# Editing an antibody Fv against a DUF4160 protein

The target is a DUF4160 domain-containing protein from Burkholderiaceae.

Target sequence (residues named without a prefix): MPTLLRILGYRVQIFTNDHSPPHVHVEKTSGPSCVFELNCPRGPLRLRTVKGRMSDRTIARLAELIEPEIERLCREWRTIHG

Starting Fv (heavy chain H: and light chain L:, each numbered sequentially): VH: QVQLQESGPGLVKPSETLSLTCTVSGFSVSGAWWHWVRQAPGKGLEWLGVITLSGNTEYNTPFTSRLTISVDTSKNQFSLKLSSVTAADTAVYYCARLKEATLQHWGQGTLVTVSS VL: EIVLTQSPDFQSVTPKEKVTITCRASQSVGTSLHWYQQKPDQSPKLLIKHASTLQSGIPSRFSGSGSGTDFTLTINSLEAEDAATYYCQQYYNYPPTFGQGTKLEIK

The predicted pose of the binder on its target:
Amino acid sequence: MPTLLRILGYRVQIFTNDHSPPHVHVEKTSGPSCVFELNCPRGPLRLRTVKGRMSDRTIARLAELIEPEIERLCREWRTIHG
Amino acid sequence: QVQLQESGPGLVKPSETLSLTCTVSGFSVSGAWWHWVRQAPGKGLEWLGVITLSGNTEYNTPFTSRLTISVDTSKNQFSLKLSSVTAADTAVYYCARLKEATLQHWGQGTLVTVSS
Amino acid sequence: EIVLTQSPDFQSVTPKEKVTITCRASQSVGTSLHWYQQKPDQSPKLLIKHASTLQSGIPSRFSGSGSGTDFTLTINSLEAEDAATYYCQQYYNYPPTFGQGTKLEIK
Repeated sequence: MPTLLRILGYRVQIFTNDHSPPHVHVEKTSGPSCVFELNCPRGPLRLRTVKGRMSDRTIARLAELIEPEIERLCREWRTIHG
Repeated sequence: QVQLQESGPGLVKPSETLSLTCTVSGFSVSGAWWHWVRQAPGKGLEWLGVITLSGNTEYNTPFTSRLTISVDTSKNQFSLKLSSVTAADTAVYYCARLKEATLQHWGQGTLVTVSS
Repeated sequence: EIVLTQSPDFQSVTPKEKVTITCRASQSVGTSLHWYQQKPDQSPKLLIKHASTLQSGIPSRFSGSGSGTDFTLTINSLEAEDAATYYCQQYYNYPPTFGQGTKLEIK
């Protein structure tokens, strides 16, 4: 998957094989991951799932850094799936 | 109506860089994900890579060290550069637009021959 | 990478007959499997998207079915203009991949 953002060592990606509601995968190679719903067009982000060990602090920081990018990520989503 | 047109040299020498441009009409190059696909003579289709709205790229594994896809918004174009070419890179090259997770708009294709 | 294997590689067919082309994926692709038609010296043209959805402007004699690993393209009453090479394509995962193609020829 193309990496749309890199934050705190995580890759933020949109998968081409999945559908509504709009969401992003936040992953490390061989590490923990989570999924945020985007709530397009402007958020707020909503944590959907967590896999592996990811602290509430890390999740909150990821959300804080992704939040300014929601409108751009929503445009990417619409381009792929729309 | 979206239209795509490939352009560039039809003949490239071995070891040199193949350079192609896709000119987009009827749609902004900043509004879609853009793909390159090629087809060697008499062979099937081979996906090369994609560029996203934000300029992020993904390349097919054999090409990661040789392939560059870029966008020129001022000319409403995107481009492909493939370095260090060999005869195996002789193919018809297509540009294509992603829509609904499918390649729905294609250029007419341009043949590039790699020969001494 | 996900390998798509089409069958048959080549088929010579009589107009008005039913034609079936299969595509098998080396792993599940859900319904992220698409069909393209390519006529000689032309670019590919999308026929069927998401396994079974007919693309706008494509004749209703074309249909697609399947999910997971086994997919079928059907032409219910072949017309002379359907002589072409047909490709399945997955976009479930990167890299997107195509089947090797099935060439249909008119008797």

All structures and binding changes described here are computed predictions, not experimental observations.

## Variant 1

Q: What does H:Asn56→Leu, in CDR-H2, do to the starting design?

A: It is predicted to be strongly deleterious. H:Asn56 rests against Thr3 and hydrogen-bonds to its backbone. Leucine is similar in size, but its side chain cannot make that bond, which may explain the drop. The variant cannot be placed reliably on the target, and the starting design remains the current lead.

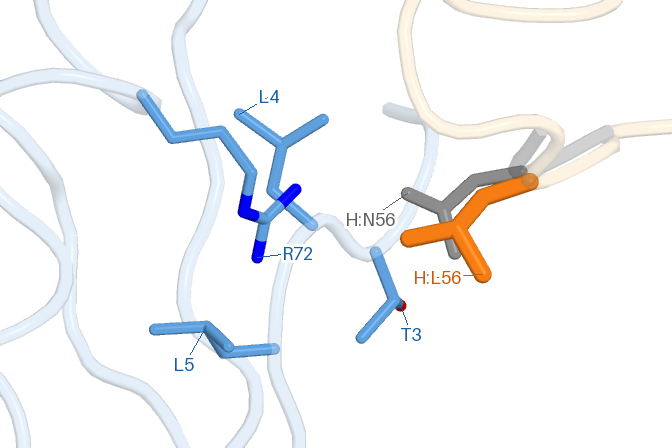
H:Asn56→Leu, with the old side chain in gray, the new one in orange, and target residues Thr3, Leu4, Leu5 and Arg72 in blue. Dashes in these pictures mark polar contacts in a single prediction; the text goes by what most predictions agree on, which may be fewer bonds.

## Variant 2

Q: H:Lys99→Thr removes a positive charge from CDR-H3. Does it matter?

A: The edit is predicted to be neutral and is not kept. The lysine only grazes Thr79 and Gly82, and the shorter threonine has no consistent partner on the target. There seems to be little here to lose.

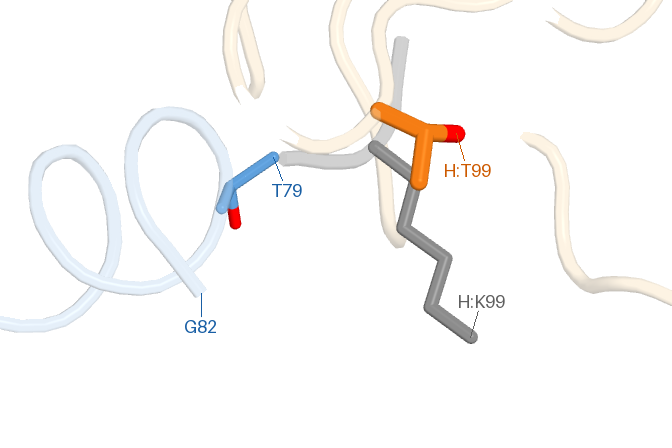
H:Lys99→Thr, shown with target residues Thr79 and Gly82.

## Variant 3

Q: What happens when H:Glu58→Asp shortens an acidic side chain in CDR-H2 by one carbon?

A: The variant is predicted to bind better and becomes the current lead. Glutamate lies against Pro2. Aspartate keeps that contact, adds one with Met1 and hydrogen-bonds to the Met1 backbone. The shorter side chain probably places its carboxylate where the start of the target chain can use it.

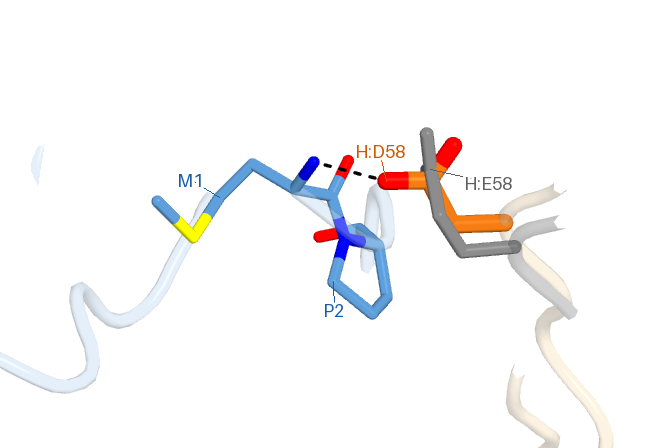
H:Glu58→Asp beside Met1 and Pro2 of the target.

## Variant 4

Q: How does H:Ala32→Lys/L:Tyr91→Asn, spanning CDR-H1 and CDR-L3, compare with the current lead?

A: It ranks lower and is set aside. H:32 only brushes Thr79 as either residue. L:Asn91 preserves the backbone hydrogen bond to Thr16 but lacks the tyrosine's close fit against it, and H:Leu53 loses contact with Thr79. Removing the ring is a plausible cost, though the effects of the two edits cannot be separated.

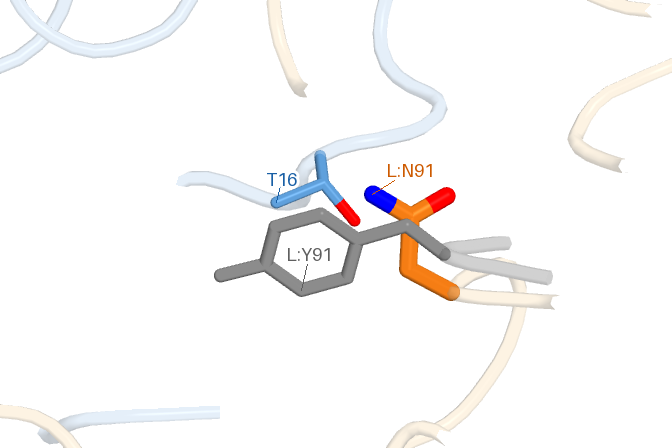
L:Tyr91→Asn next to target residue Thr16.

## Variant 5

Q: What comes of L:Asn93→Ser, which puts a smaller polar residue in CDR-L3?

A: Predicted binding is about the same, so the current lead stands. Asparagine makes only glancing contact with Met1, and serine makes none that lasts. This side chain appears to contribute little at the rim of the interface.

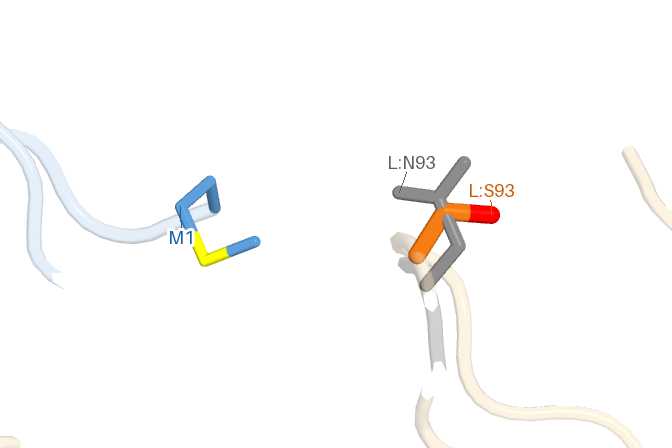
L:Asn93→Ser, drawn with Met1 of the target.

## Variant 6

Q: Where does H:Thr52→Val/L:Tyr92→Arg, in CDR-H2 and CDR-L3, leave the design?

A: The pair is predicted to be harmful and is dropped. H:Thr52 touches Pro2 and Leu4, while valine, with a methyl in place of the hydroxyl, retains only Pro2. Nearby, H:Ser54 loses its side-chain hydrogen bonds to Arg72 and Glu76, and H:Asn56 no longer fits against Thr3.

L:Tyr92 leans on Asn17 and bonds to it through its own backbone, whereas arginine merely skims Met1, Thr16 and Asn17. Both loops seem to loosen, so either edit could be responsible.

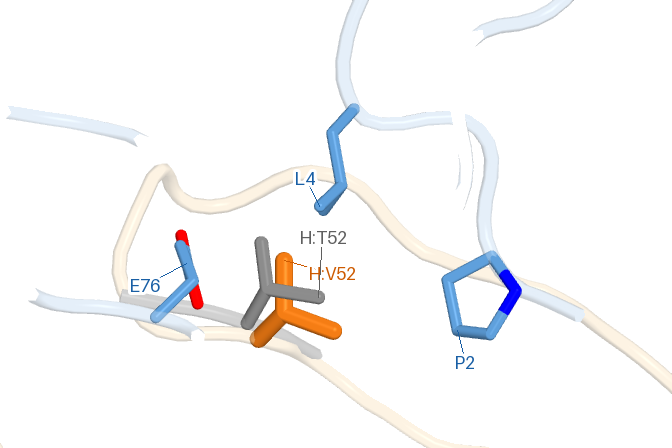
H:Thr52→Val among target residues Pro2, Leu4 and Glu76.

## Variant 7

Q: H:Glu100→Asn/L:Tyr91→Phe takes a charge from CDR-H3 and a hydroxyl from CDR-L3. What follows?

A: The variant ranks higher, and both edits enter the current lead. H:Glu100 hardly reaches Ile80 and Gly82, but asparagine there forms a backbone-to-backbone hydrogen bond with Ile80. L:Phe91 keeps both the packing and the backbone bond with Thr16, suggesting that the hydroxyl is dispensable.

Elsewhere, H:Trp33 gains contact with Leu4 and Glu76, and H:Val50 with Pro2. Removing an acid near the target's C-terminal carboxylate may let the heavy chain settle closer, but neither edit is tested alone.

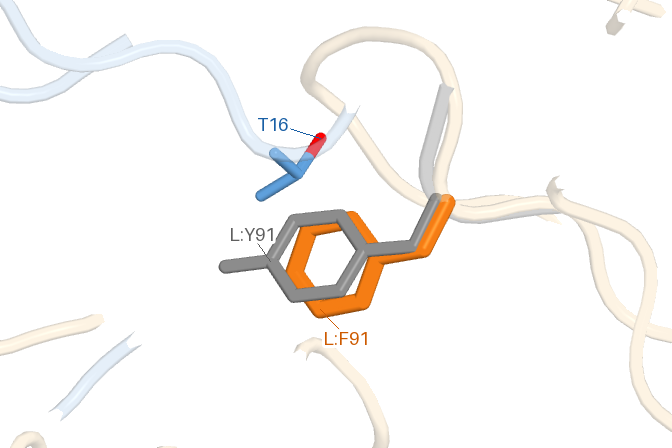
L:Tyr91→Phe alongside Thr16 of the target.

## Variant 8

Q: What is the effect of adding a methyl group in CDR-H2 with H:Ser54→Thr?

A: It is predicted to be harmless, but brings no gain and is not adopted. Serine hydrogen-bonds to Arg72 and Glu76 on the target helix. Threonine keeps the Arg72 bond and nestles against that residue, but the bonds from both H:54 and the H:Leu53 backbone to Glu76 disappear. The added packing may offset those losses.

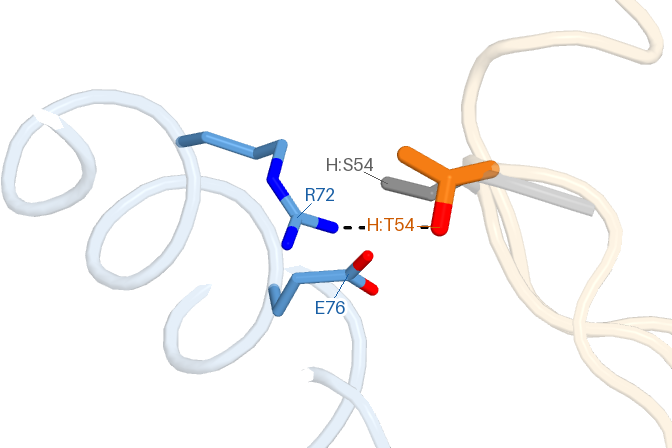
H:Ser54→Thr with target residues Arg72 and Glu76.

## Variant 9

Q: How does the design respond to two new aromatic rings in CDR-H2, H:Thr52→Phe/H:Asp58→Phe?

A: It is predicted to bind far worse, and the current lead is retained. H:Thr52 fits against Pro2 and Leu4, while H:Asp58 touches Met1 and Pro2 and bonds to the Met1 backbone. No dependable bound structure emerges for the variant. The rings may crowd the target's N-terminus, and the loss of the carboxylate could also contribute.

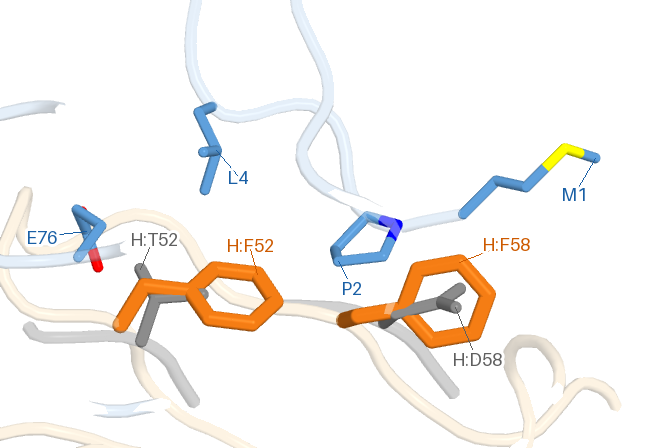
H:Thr52→Phe/H:Asp58→Phe, shown with target residues Met1, Pro2, Leu4 and Glu76.

## Variant 10

Q: What if H:Leu53→Pro constrains the backbone of CDR-H2?

A: The variant ranks far lower and is discarded. Leucine lies along Arg75, Glu76 and Thr79 of the helix, and its backbone hydrogen-bonds to Glu76. Proline has neither that reach nor a backbone NH, and it scarcely meets Glu76.

The neighbors suffer too: H:Trp33 loses its packing with Glu76, H:Thr52 its contact with Leu4, and H:Ser54 its backbone bond to Glu76. Proline probably changes how the whole loop sits.

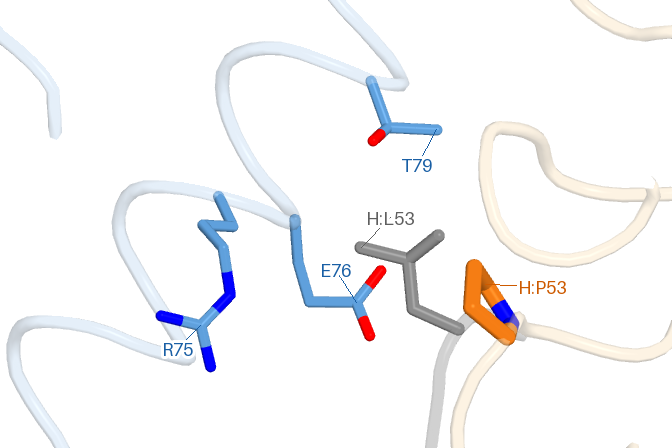
H:Leu53→Pro beside Arg75, Glu76 and Thr79 of the target.

## Variant 11

Q: H:Ala101→Leu enlarges a nonpolar side chain in CDR-H3. How does it fare?

A: The edit is predicted to be beneficial and joins the current lead. Alanine offers only a backbone-to-backbone hydrogen bond with Ile80. Leucine keeps it and also settles against Thr16, Ile80 and His81. It appears to fill space between the target's loop and helix, outweighing the loss of contact between H:Trp33 and Leu4.

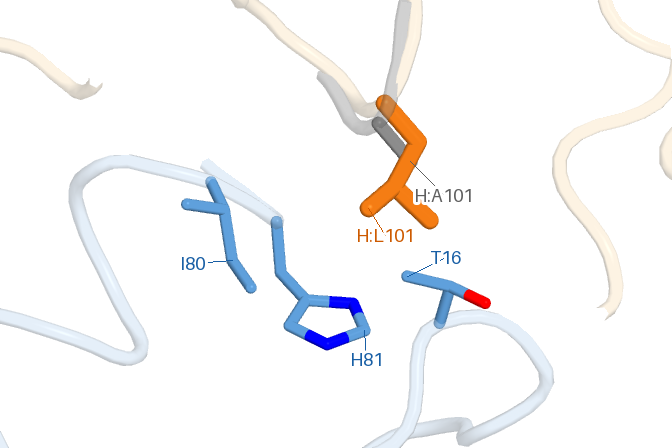
H:Ala101→Leu among target residues Thr16, Ile80 and His81.

## Variant 12

Q: Does exchanging one aromatic residue for another in CDR-H1, H:Trp33→Tyr, make a difference?

A: The variant ranks about level with the current lead, so tryptophan stays. Both residues hydrogen-bond to Glu76 and lie against Glu76 and Ile80, with tyrosine trading Pro2 for Thr79. The backbone bonds from H:Leu53 to Glu76 and from H:Asn100 to Ile80 vanish, while one appears between L:Tyr92 and Asn17. Either ring seems adequate, perhaps because each carries a hydrogen-bond donor.

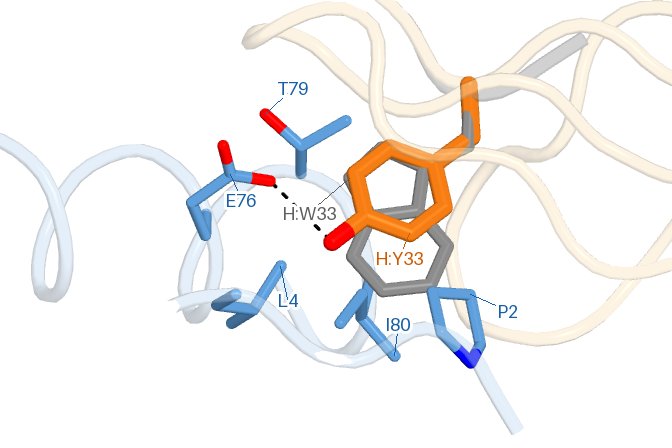
H:Trp33→Tyr with target residues Pro2, Leu4, Glu76, Thr79 and Ile80.

## Variant 13

Q: What results from combining edits in CDR-H2 and CDR-L3 as H:Leu53→Pro/L:Phe91→Leu?

A: The combination is predicted to be very harmful and is not carried forward. Proline makes only faint contact with Glu76 and Thr79. Again H:Thr52 parts from Leu4, and H:Ser54 loses its backbone bond to Glu76. L:Leu91 keeps its backbone bond to Thr16 without the ring's packing, and L:Tyr92 loses its own bond to Thr16. Proline alone causes a large drop in variant 10, so this says little about the leucine.

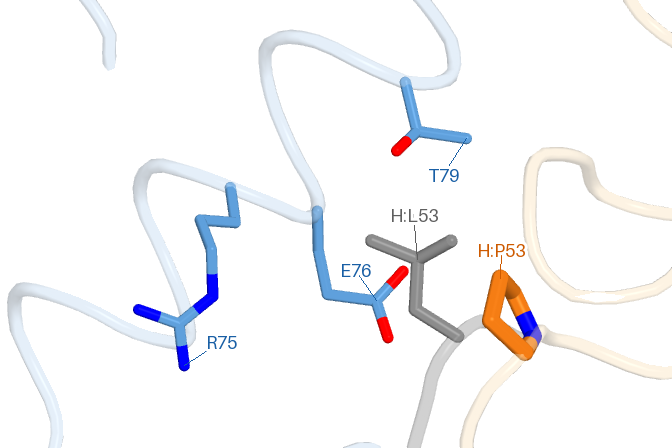
H:Leu53→Pro, drawn with target residues Arg75, Glu76 and Thr79.

## Variant 14

Q: H:Asp58→Asn swaps an acid in CDR-H2 for its amide. What is the outcome?

A: Predicted binding is far worse, and aspartate stays. The aspartate sits against Met1 and Pro2 and bonds to the Met1 backbone, but the variant's placement is too uncertain to assign contacts.

Asparagine has nearly the same shape, so charge is the likely difference. A carboxylate could pair with the positive amino terminus at Met1. That would also fit glutamate supporting a bound structure in the starting design, while the variant carrying phenylalanine here yields no reliable one.

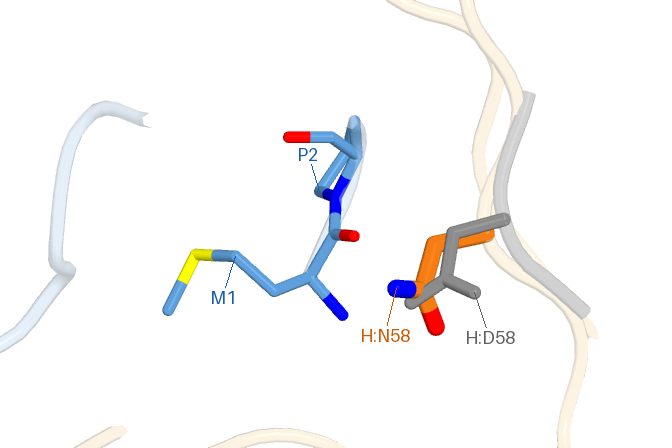
H:Asp58→Asn near target residues Met1 and Pro2, with the variant laid onto the earlier design's pose.

## Variant 15

Q: How does H:Leu98→Ile/L:Tyr92→Leu, in CDR-H3 and CDR-L3, affect the ranking?

A: The variant ranks lower, and neither edit is kept. H:Ile98 still touches Ile80, and L:Leu92 preserves both the backbone bond to Thr16 and the contact with Asn17. H:Asn100 even gains a backbone-to-backbone bond with Gly82. The contacts do not explain this result.

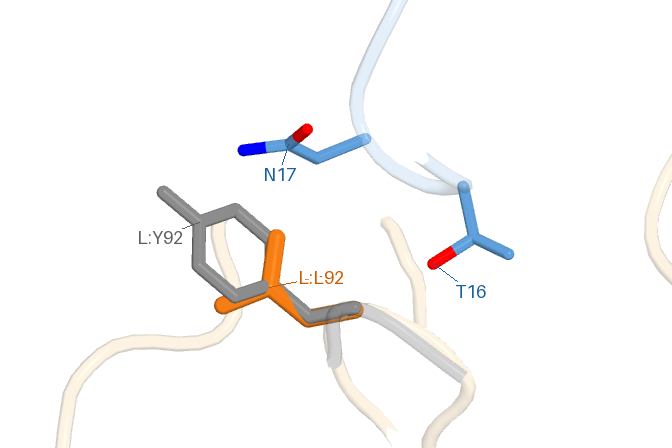
L:Tyr92→Leu next to Thr16 and Asn17 of the target.

## Variant 16

Q: What do the longer side chains of H:Gly31→Arg/L:Asn93→Gln bring to CDR-H1 and CDR-L3?

A: Together they are predicted to be deleterious, so the current lead is unchanged. H:31 only grazes Thr79 before and after. L:Asn93 brushes Thr16 and Asn17, and glutamine brushes just Thr16. Such marginal contacts offer no clear cause. Glycine may allow a loop shape that arginine resists, but that edit is not isolated.

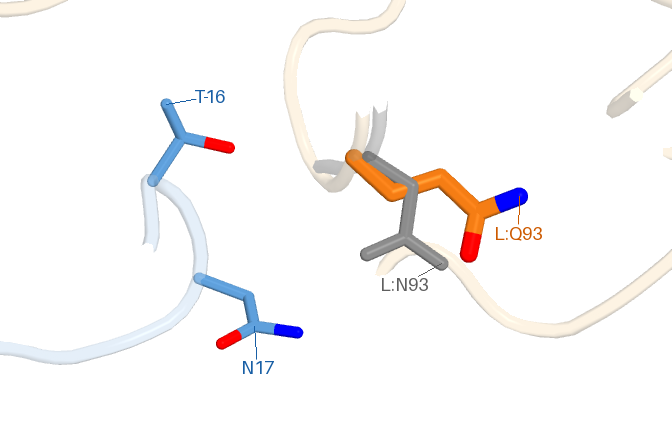
L:Asn93→Gln, shown with target residues Thr16 and Asn17.

## Variant 17

Q: What happens when H:Leu101→Asn puts a polar residue of similar size in CDR-H3?

A: The design is predicted to bind worse, and leucine is retained. Asparagine keeps the backbone bond with Ile80 and the contact with Thr16, and adds a hydrogen bond to the Thr16 backbone. However, it gives up leucine's packing against Ile80 and His81. An amide must shed water to make such a bond, so the gain probably cannot repay the lost nonpolar contact.

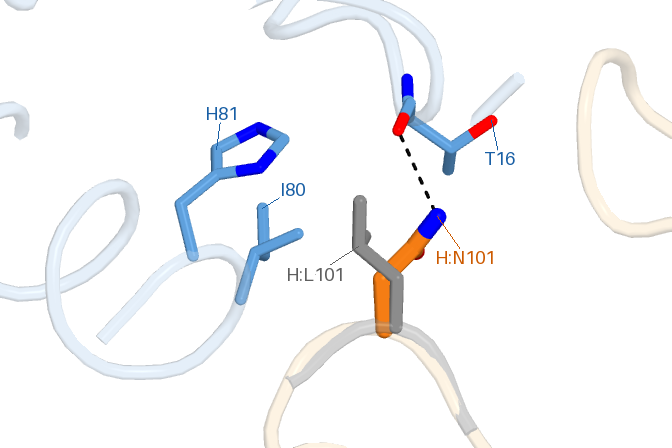
H:Leu101→Asn beside Thr16, Ile80 and His81 of the target.

## Variant 18

Q: How does CDR-L3 take two threonines, L:Phe91→Thr/L:Asn93→Thr?

A: The variant ranks below the current lead and is set aside. L:Thr91 holds the backbone bond to Thr16 but loses the ring's contact with it. L:Thr93 gives up asparagine's faint touch on Thr16 and Asn17, and L:Tyr92 loses its backbone bond to Thr16. Since serine at L:93 is predicted to be neutral in variant 5, the missing ring is the likelier cause, though this pair cannot prove it.

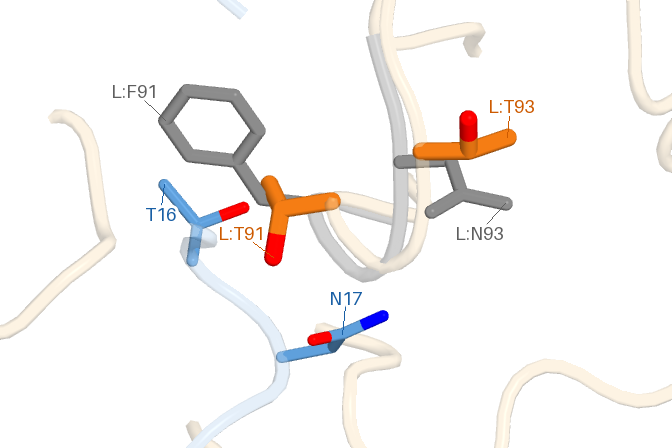
L:Phe91→Thr/L:Asn93→Thr with target residues Thr16 and Asn17.

## The final design

Variant 11 is the best overall, carrying H:Glu58→Asp/H:Glu100→Asn/H:Ala101→Leu/L:Tyr91→Phe. It is predicted to bind far better than the starting design, with moderate confidence in the modelled interface.

Final sequence: VH: QVQLQESGPGLVKPSETLSLTCTVSGFSVSGAWWHWVRQAPGKGLEWLGVITLSGNTDYNTPFTSRLTISVDTSKNQFSLKLSSVTAADTAVYYCARLKNLTLQHWGQGTLVTVSS VL: EIVLTQSPDFQSVTPKEKVTITCRASQSVGTSLHWYQQKPDQSPKLLIKHASTLQSGIPSRFSGSGSGTDFTLTINSLEAEDAATYYCQQFYNYPPTFGQGTKLEIK

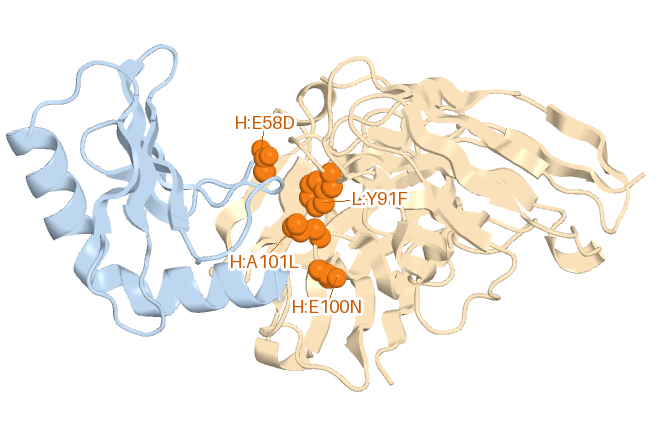
The whole final complex, with the target in pale blue, the binder in pale orange and the side chains that differ from the start as orange spheres.

## What this target wants from a binder

At the target's N-terminus, from Met1 to Leu4, the predictions favor compact polar residues: a short acid at H:58, asparagine at H:56 to bond with the Thr3 backbone, and probably threonine at H:52. H:Val50 and L:Tyr94 also contact Pro2, though neither is varied.

Along the helix from Arg72 to His81, they favor an aromatic hydrogen-bond donor at H:33, leucine at H:53 and a small hydroxyl residue at H:54. Ile80 is held by H:Leu98 and by the backbones of H:Asn100 and H:Leu101. At H:101, a nonpolar side chain large enough to span Thr16, Ile80 and His81 ranks above a small or polar one.

At the loop bearing Thr16 and Asn17, they lean toward aromatic residues at L:91 and L:92, although all the evidence comes from paired edits.

The clearest things to avoid, according to the predictions, are losing the charge at H:58, placing proline at H:53, replacing the H:56 amide with leucine, and putting bulky rings at H:52 and H:58 together. Shortening the peripheral side chains at H:99 or L:93 is expected to change little.